Edits to a minibinder against toxin ParE

Target, toxin ParE from Escherichia coli: MTAYILTAEAEADLRGIIRYTRREWGAAQVRRYIAKLEQGIARLAAGEGPFKDMSELFPALRMARCEHHYVFCLPRAGEPALVVAILHERMDLMTRLADRLKG

Starting binder: MLEALASGRGGARSFAAAVRDAVVELIREEDEPDPDDVAIVLQYSTGPDPRRFEVLERISEAQYRRIARRFRPRYSRETLRASERFIRANQ

All structures and binding effects described here were computed, not measured.

Candidate 1. Against the starting baseline, Met1Tyr/Ala6Tyr/Leu26Thr tied on predicted affinity. The pose shifted: binder residue 6 left target Leu82 for Thr7 and a hydrogen bond to Glu9, Tyr1 kept only target Gly103, and residue 26 moved from target Arg19 to Arg22. Gains may have offset losses, and the baseline stood.

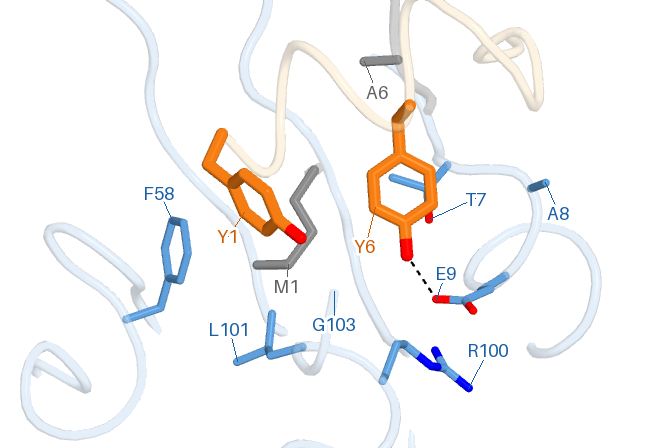
Ala6Tyr and Met1Tyr near target Thr7, Glu9 and Gly103, with old side chains gray, new ones orange and target residues blue. Throughout, dashed lines are the polar contacts of just the one model drawn; the text follows the consensus of the predictions, so the two can differ.

Candidate 2. In this model, Phe15Tyr/Asp36Glu/Ser83Val appeared to leave the binder better at binding ParE. Like phenylalanine, Tyr15 in helix 2 lay among target Tyr4, Leu14, Leu37, Glu38 and Ile41, but it added Leu6 and a hydrogen bond to the Ile34 backbone. Glu36 only grazed the target and Val83 made no lasting contact. Tyrosine plausibly suited this largely hydrophobic pocket, though no edit was isolated. All three were kept.

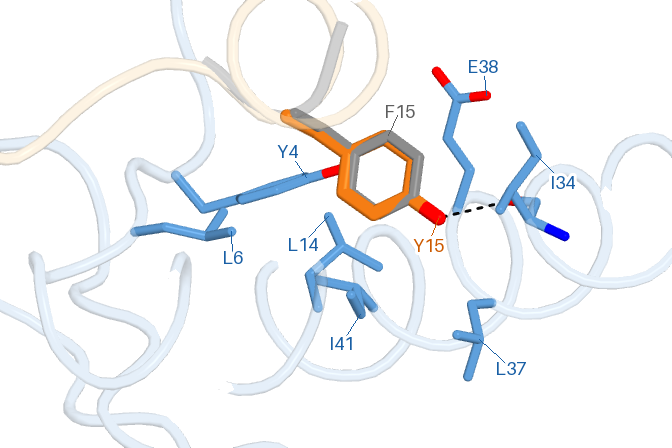
Phe15Tyr among target Tyr4, Leu6, Leu14 and Ile34.

Candidate 3. For Glu3Gly/Arg13Ile/Tyr15Val, the predicted outcome was a large loss of affinity. The binder could not be placed reliably, leaving no new contacts to inspect. Valine may have underfilled the pocket, isoleucine could not reproduce binder Arg13's salt bridge to target Glu11, and glycine may have loosened helix 1. The edits were dropped.

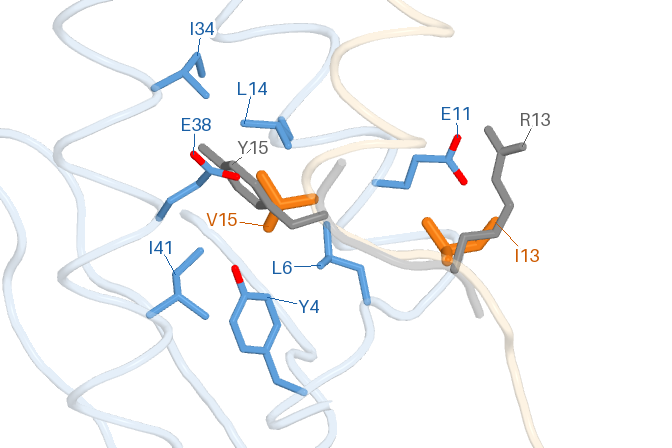
Tyr15Val and Arg13Ile with target Leu6, Glu11 and Leu14.

Candidate 4. With Asp37Leu/Arg74Asp/Tyr75Ile, the binder was predicted to bind more readily. In helix 3, Leu37 gave up a salt bridge to target Arg22 but still lay against it and reached Ala27. Loop residue 74 gained a salt bridge to target Arg31, while Ile75 stayed off the interface. Nonpolar packing, charge pairing or both could have helped. This became the baseline.

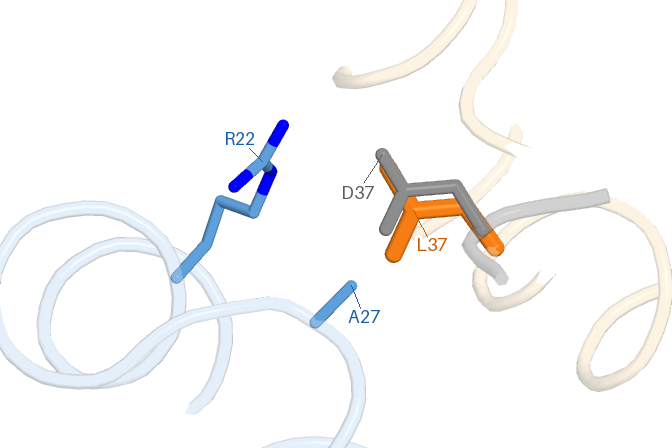
Asp37Leu beside target Arg22 and Ala27.

Candidate 5. Ala22Tyr/Glu25Gln/Ile40Tyr was classed as strongly affinity-reducing in the model. Gln25 lost the salt bridges to target Arg15 and Arg19, although Tyr22 gained a hydrogen bond to the latter. Tyr40 kept target Arg31 and Ile34 but lost Val30. The missing charge or the bulk of two rings may have been responsible. Nothing was kept.

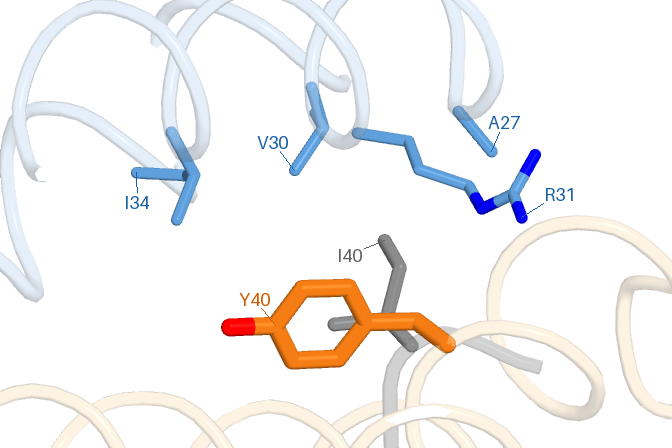
Ile40Tyr with target Val30, Arg31 and Ile34.

Candidate 6. Against the baseline, Leu2Phe/Arg9Ile/Val19Tyr/Ile40Gln lost on predicted affinity. Phe2 let go of target Leu74, and Ile9 traded a salt bridge with target Glu9 for contact with Arg76 and Leu82. Gln40 exchanged target Val30 and Ile34 for a hydrogen bond to the Ala27 backbone. Tyr19 settled against target Ile34 while binder Tyr44 left it, suggesting crowding. The baseline was retained.

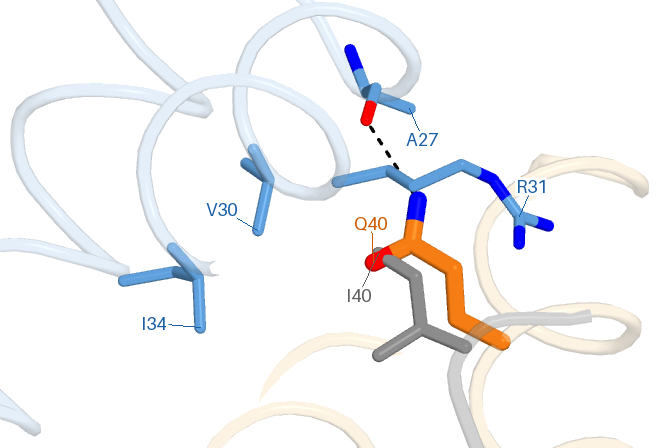
Ile40Gln with target Ala27, Val30, Arg31 and Ile34.

Candidate 7. In this model, Leu2Ile/Ile40Thr/Arg66Ala/Ala68Leu appeared to leave the binder slightly better at binding. Ile2 in helix 1 kept target Phe58 and Leu74. The smaller Thr40 touched only target Arg31, which also gained a hydrogen bond from binder Gln43. Neither helix 5 edit engaged ParE, and the contacts did not clearly explain the gain. All four edits were carried forward.

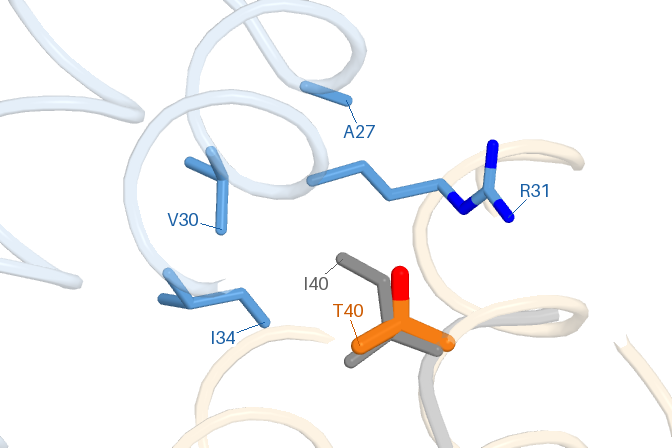
Ile40Thr with target Val30, Arg31 and Ile34.

Candidate 8. For Arg13Leu/Asp34Tyr/Thr40Phe, the prediction was a loss of affinity. Leu13 preserved the backbone hydrogen bond with target Leu6 but not the salt bridge to Glu11. Tyr34 replaced a salt bridge to target Arg22 with a hydrogen bond and packing. Phe40 spread onto target Ile34 and Ala35, which apparently did not make up for the lost charge pairs. The edits were discarded.

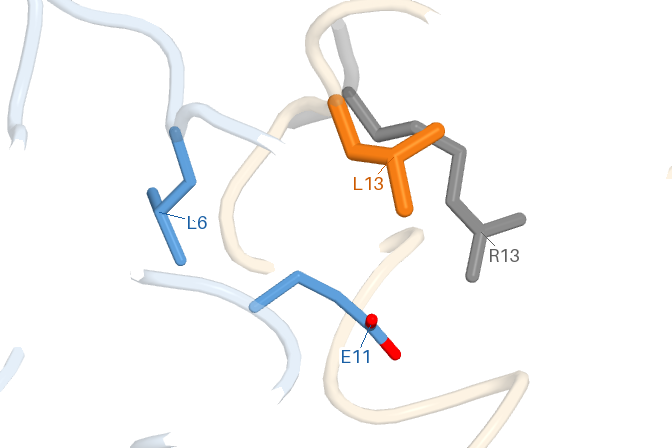
Arg13Leu beside target Leu6 and Glu11.

Candidate 9. With Met1Lys/Val19Ile/Tyr44Lys/Phe71Asp, the binder was expected to bind far less readily. Several contacts looked favorable: Lys1 hydrogen-bonded to the target's C-terminal backbone, Ile19 added target Leu14, and Asp71 paired with target Arg31. However, Lys44 gave up tyrosine's packing against target Ile34 and Glu38 for a salt bridge to the latter, and binder Asp34 lost its bridge to target Arg22. These losses may have dominated, and the baseline stood.

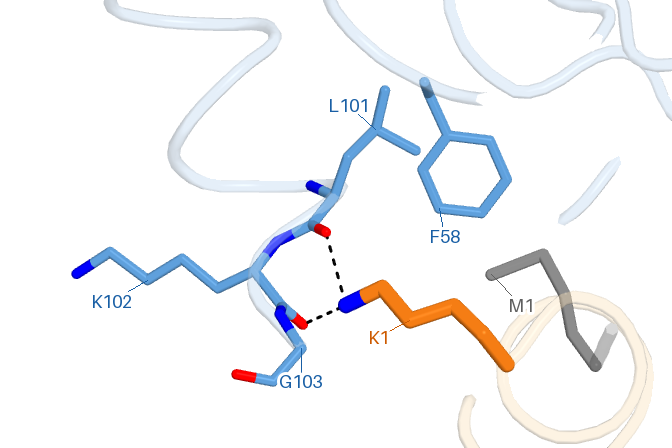
Met1Lys near target Phe58, Leu101, Lys102 and Gly103, with the old binder laid onto the new pose.

Candidate 10. Ala18His/Glu29Trp/Asp34Ile was computed to be strongly affinity-reducing. His18 added target Leu6 and a hydrogen bond to Glu11, but Trp29 and Ile34 forfeited salt bridges to target Arg19 and Arg22, respectively. Hydrophobic side chains probably suited this basic stretch less well than acids did. None was kept.

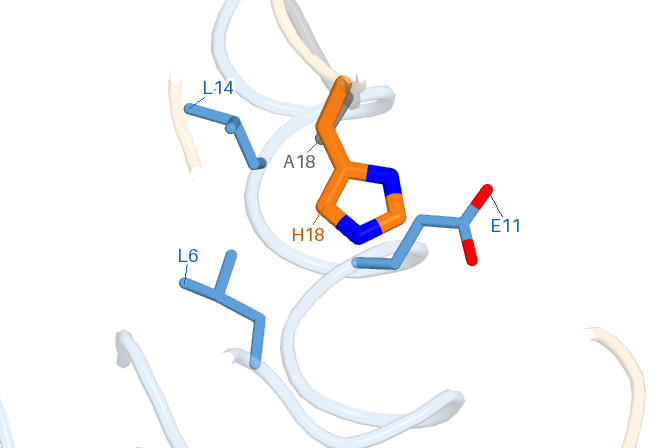
Ala18His with target Leu6, Glu11 and Leu14.

Candidate 11. Against the baseline, Met1Glu/Tyr15Phe/Glu57Arg tied on modelled affinity. Phe15 lost the hydrogen bond to target Ile34 but filled the same pocket, suggesting that the hydroxyl was dispensable. Glu1 reached target Phe58, and Arg57 stayed clear of ParE. The baseline was unchanged.

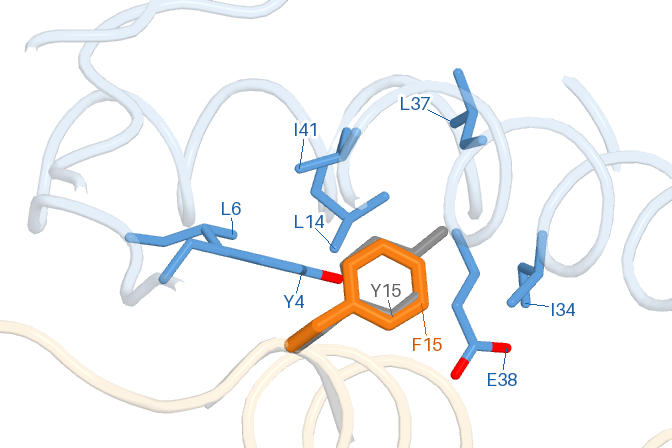
Tyr15Phe among target Tyr4, Leu14, Ile34 and Ile41.

Candidate 12. In this model, Tyr15Phe/Asp74Leu/Val83Pro appeared to leave binding no better or worse. Phe15 again occupied the pocket, and Pro83 lay outside the interface. Leu74 rested against target Arg31 where aspartate had formed a salt bridge, so that charge pair seemed inessential. The edits were not adopted.

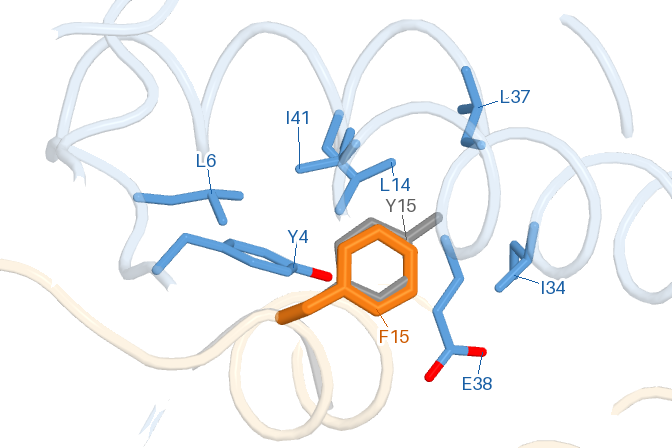
Tyr15Phe with target Leu6, Ile34, Leu37 and Glu38.

Candidate 13. For Leu5Arg/Asp49Ser/Arg52Leu, the predicted outcome was a gain of affinity. None of the old side chains had held ParE, and of the new ones only Arg5 brushed it, at target Thr7. Elsewhere, binder Leu26 gained target Ile18 and binder Leu37 regained target Arg22, while some contacts with target Arg31 lapsed. The cause remained unclear. This became the baseline.

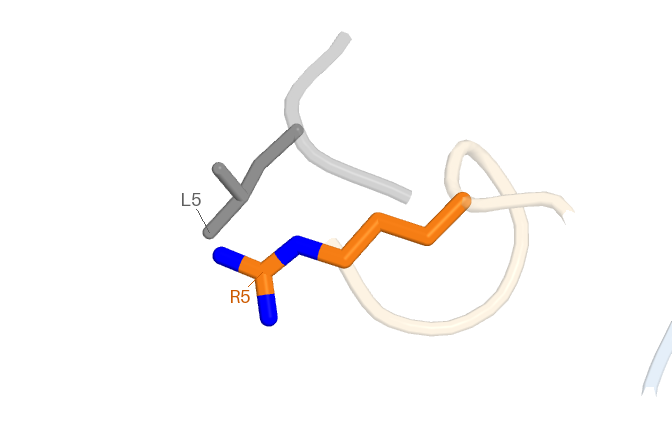
Leu5Arg, with the old binder laid onto the new pose and no target residue near enough to draw.

Candidate 14. With Glu57Arg/Arg77Glu/Leu80Arg, the binder was predicted to bind slightly more readily. These positions in helices 4 and 6 had no lasting target contact before or after, so any effect was presumably indirect. Binder Ile2 gained target Val84 and binder Glu25 paired with target Arg19, while binder Asp74 lost its bridge to target Arg31. All three edits were kept.

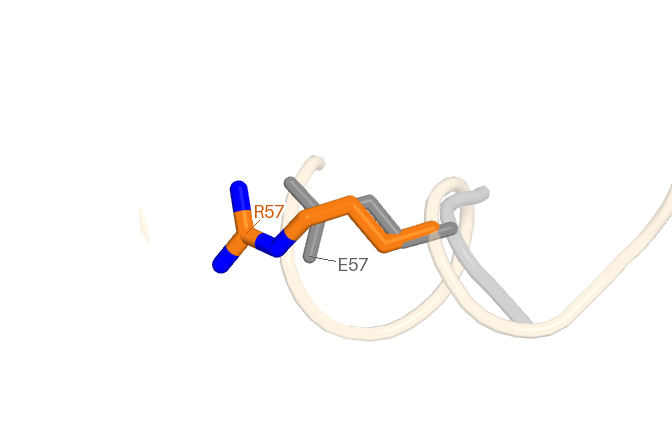
Glu57Arg, with no target residue near enough to draw.

Candidate 15. Ala22Ile/Glu36Val/Thr40Gln was classed as affinity-neutral in the model. Ile22 kept target Arg15 and Ile18 and added Leu14, while Gln40 lay closer against target Arg31. Val36 lost a salt bridge to that arginine and a hydrogen bond to the target Ala28 backbone. The changes may have cancelled, and the baseline stood.

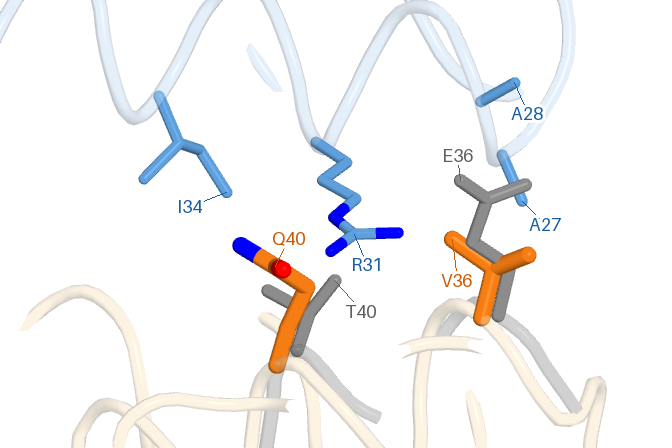
Glu36Val and Thr40Gln with target Ala27, Ala28 and Arg31.

Candidate 16. Against the baseline, Ile2Leu/Tyr15Phe/Thr40Ile/Arg57Glu tied on predicted affinity. All four edits restored starting residues. Leu2 added target Leu82 and Ile40 recovered target Val30, Arg31 and Ile34, while Phe15 lost its hydrogen bond and its contact with target Leu6. Either set seemed acceptable, and the baseline was retained.

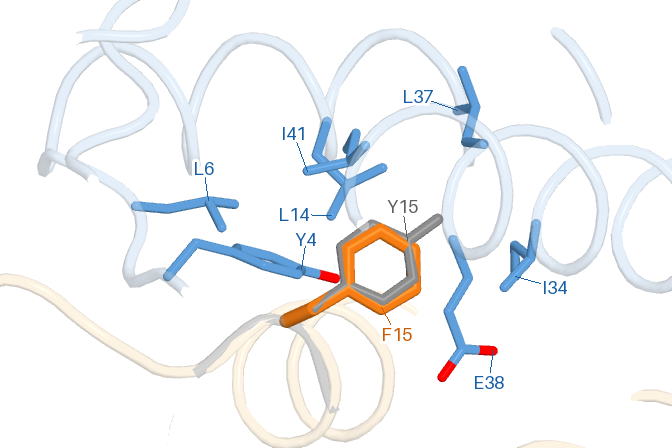
Tyr15Phe among target Tyr4, Leu6, Leu14 and Ile34.

Candidate 17. In this model, Ile2Leu/Tyr15Leu/Thr40Ile appeared to leave binding about the same. Leu2 kept isoleucine's partners, but Leu15 reached only target Tyr4, Leu6 and Glu38. Wider packing by Ile40 over target Val30, Arg31 and Ile34 may have compensated. A ring at binder position 15 was apparently not required in this setting. Nothing was carried forward.

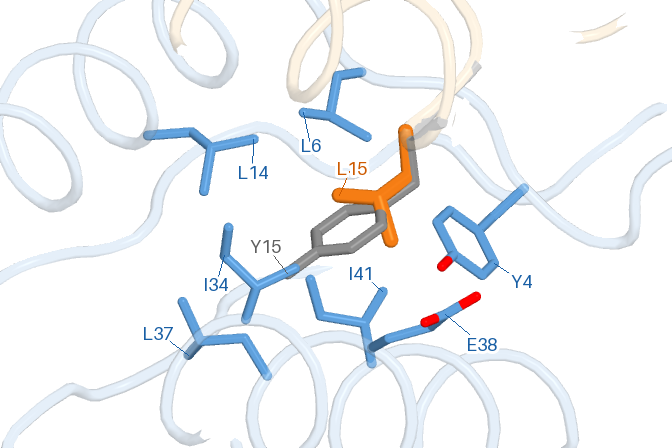
Tyr15Leu with target Tyr4, Leu6, Leu14 and Glu38.

Candidate 18. For Ala22Val/Phe71Trp/Arg72Gln, the prediction was essentially no change in affinity. Val22 met target Arg15 and Ile18 as alanine had. Trp71 leaned on target Arg31 in place of a backbone hydrogen bond, and Gln72 lost only a marginal contact. The similar footprint was consistent with a tie, and the baseline stayed.

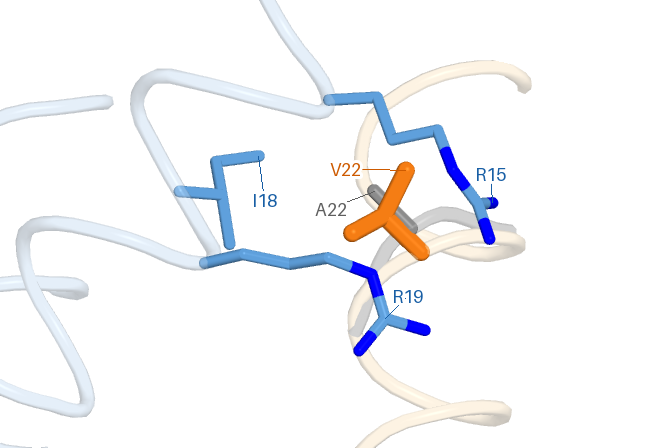
Ala22Val beside target Arg15, Ile18 and Arg19.

Candidate 19. With Met1Glu/Tyr15Phe/Thr79Ile, the binder was expected to bind much as before. Glu1 lost methionine's contact with target Gly103, Phe15 filled the pocket without a hydrogen bond, and residue 79 remained away from ParE. Neither lost contact seemed critical. The edits were not kept.

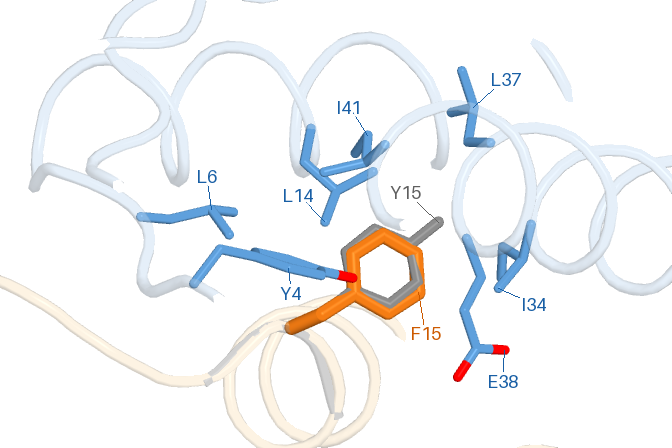
Tyr15Phe among target Leu14, Ile34, Leu37 and Ile41.

The best design was candidate 14, predicted to bind far better than the start, with a confidently modelled interface: MIEARASGRGGARSYAAAVRDAVVELIREEDEPDPELVATVLQYSTGPSPRLFEVLRRISEAQYRAILRRFRPDISEETRRAVERFIRANQ

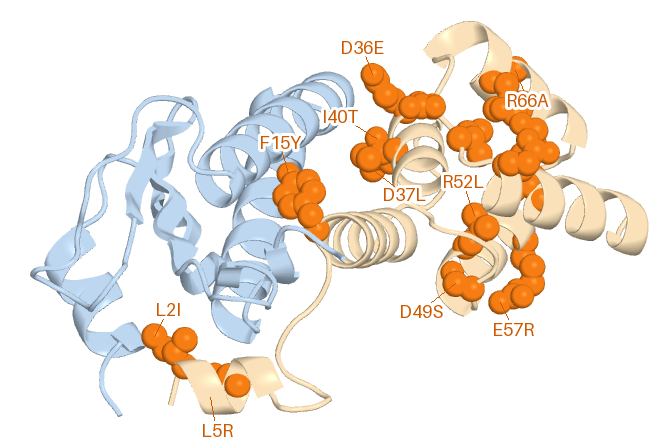
The final complex, with the target pale blue, the binder pale orange and side chains that differ from the start as orange spheres.

Because edits always came in groups, the preferences at single positions were inferences. The predictions favored a large hydrophobic side chain at binder position 15, in the pocket lined by target Tyr4, Leu6, Leu14, Leu37 and Ile41. Tyrosine and phenylalanine both served, and leucine was tolerated alongside Leu2 and Ile40. They also favored isoleucine or leucine at position 2 against target Phe58 and Leu74, leucine at 37 against target Arg22 and Ala27, and tyrosine at 44 over target Ile34 and Glu38. Position 22 accepted alanine, valine or isoleucine.

Around this packing, the predictions favored complementary charge: binder Arg13 paired with target Glu11 while its backbone bonded to target Leu6, and acids at binder positions 25, 29, 30 and 34 faced target Arg19 and Arg22. Salt bridges to target Arg31 appeared more expendable. The changes to avoid, each seen only in candidates with weaker predicted binding, were removing the charge at binder position 13, 25, 29 or 34, placing valine at 15 or lysine at 44, and introducing aromatic rings at 2, 19, 22 or 40.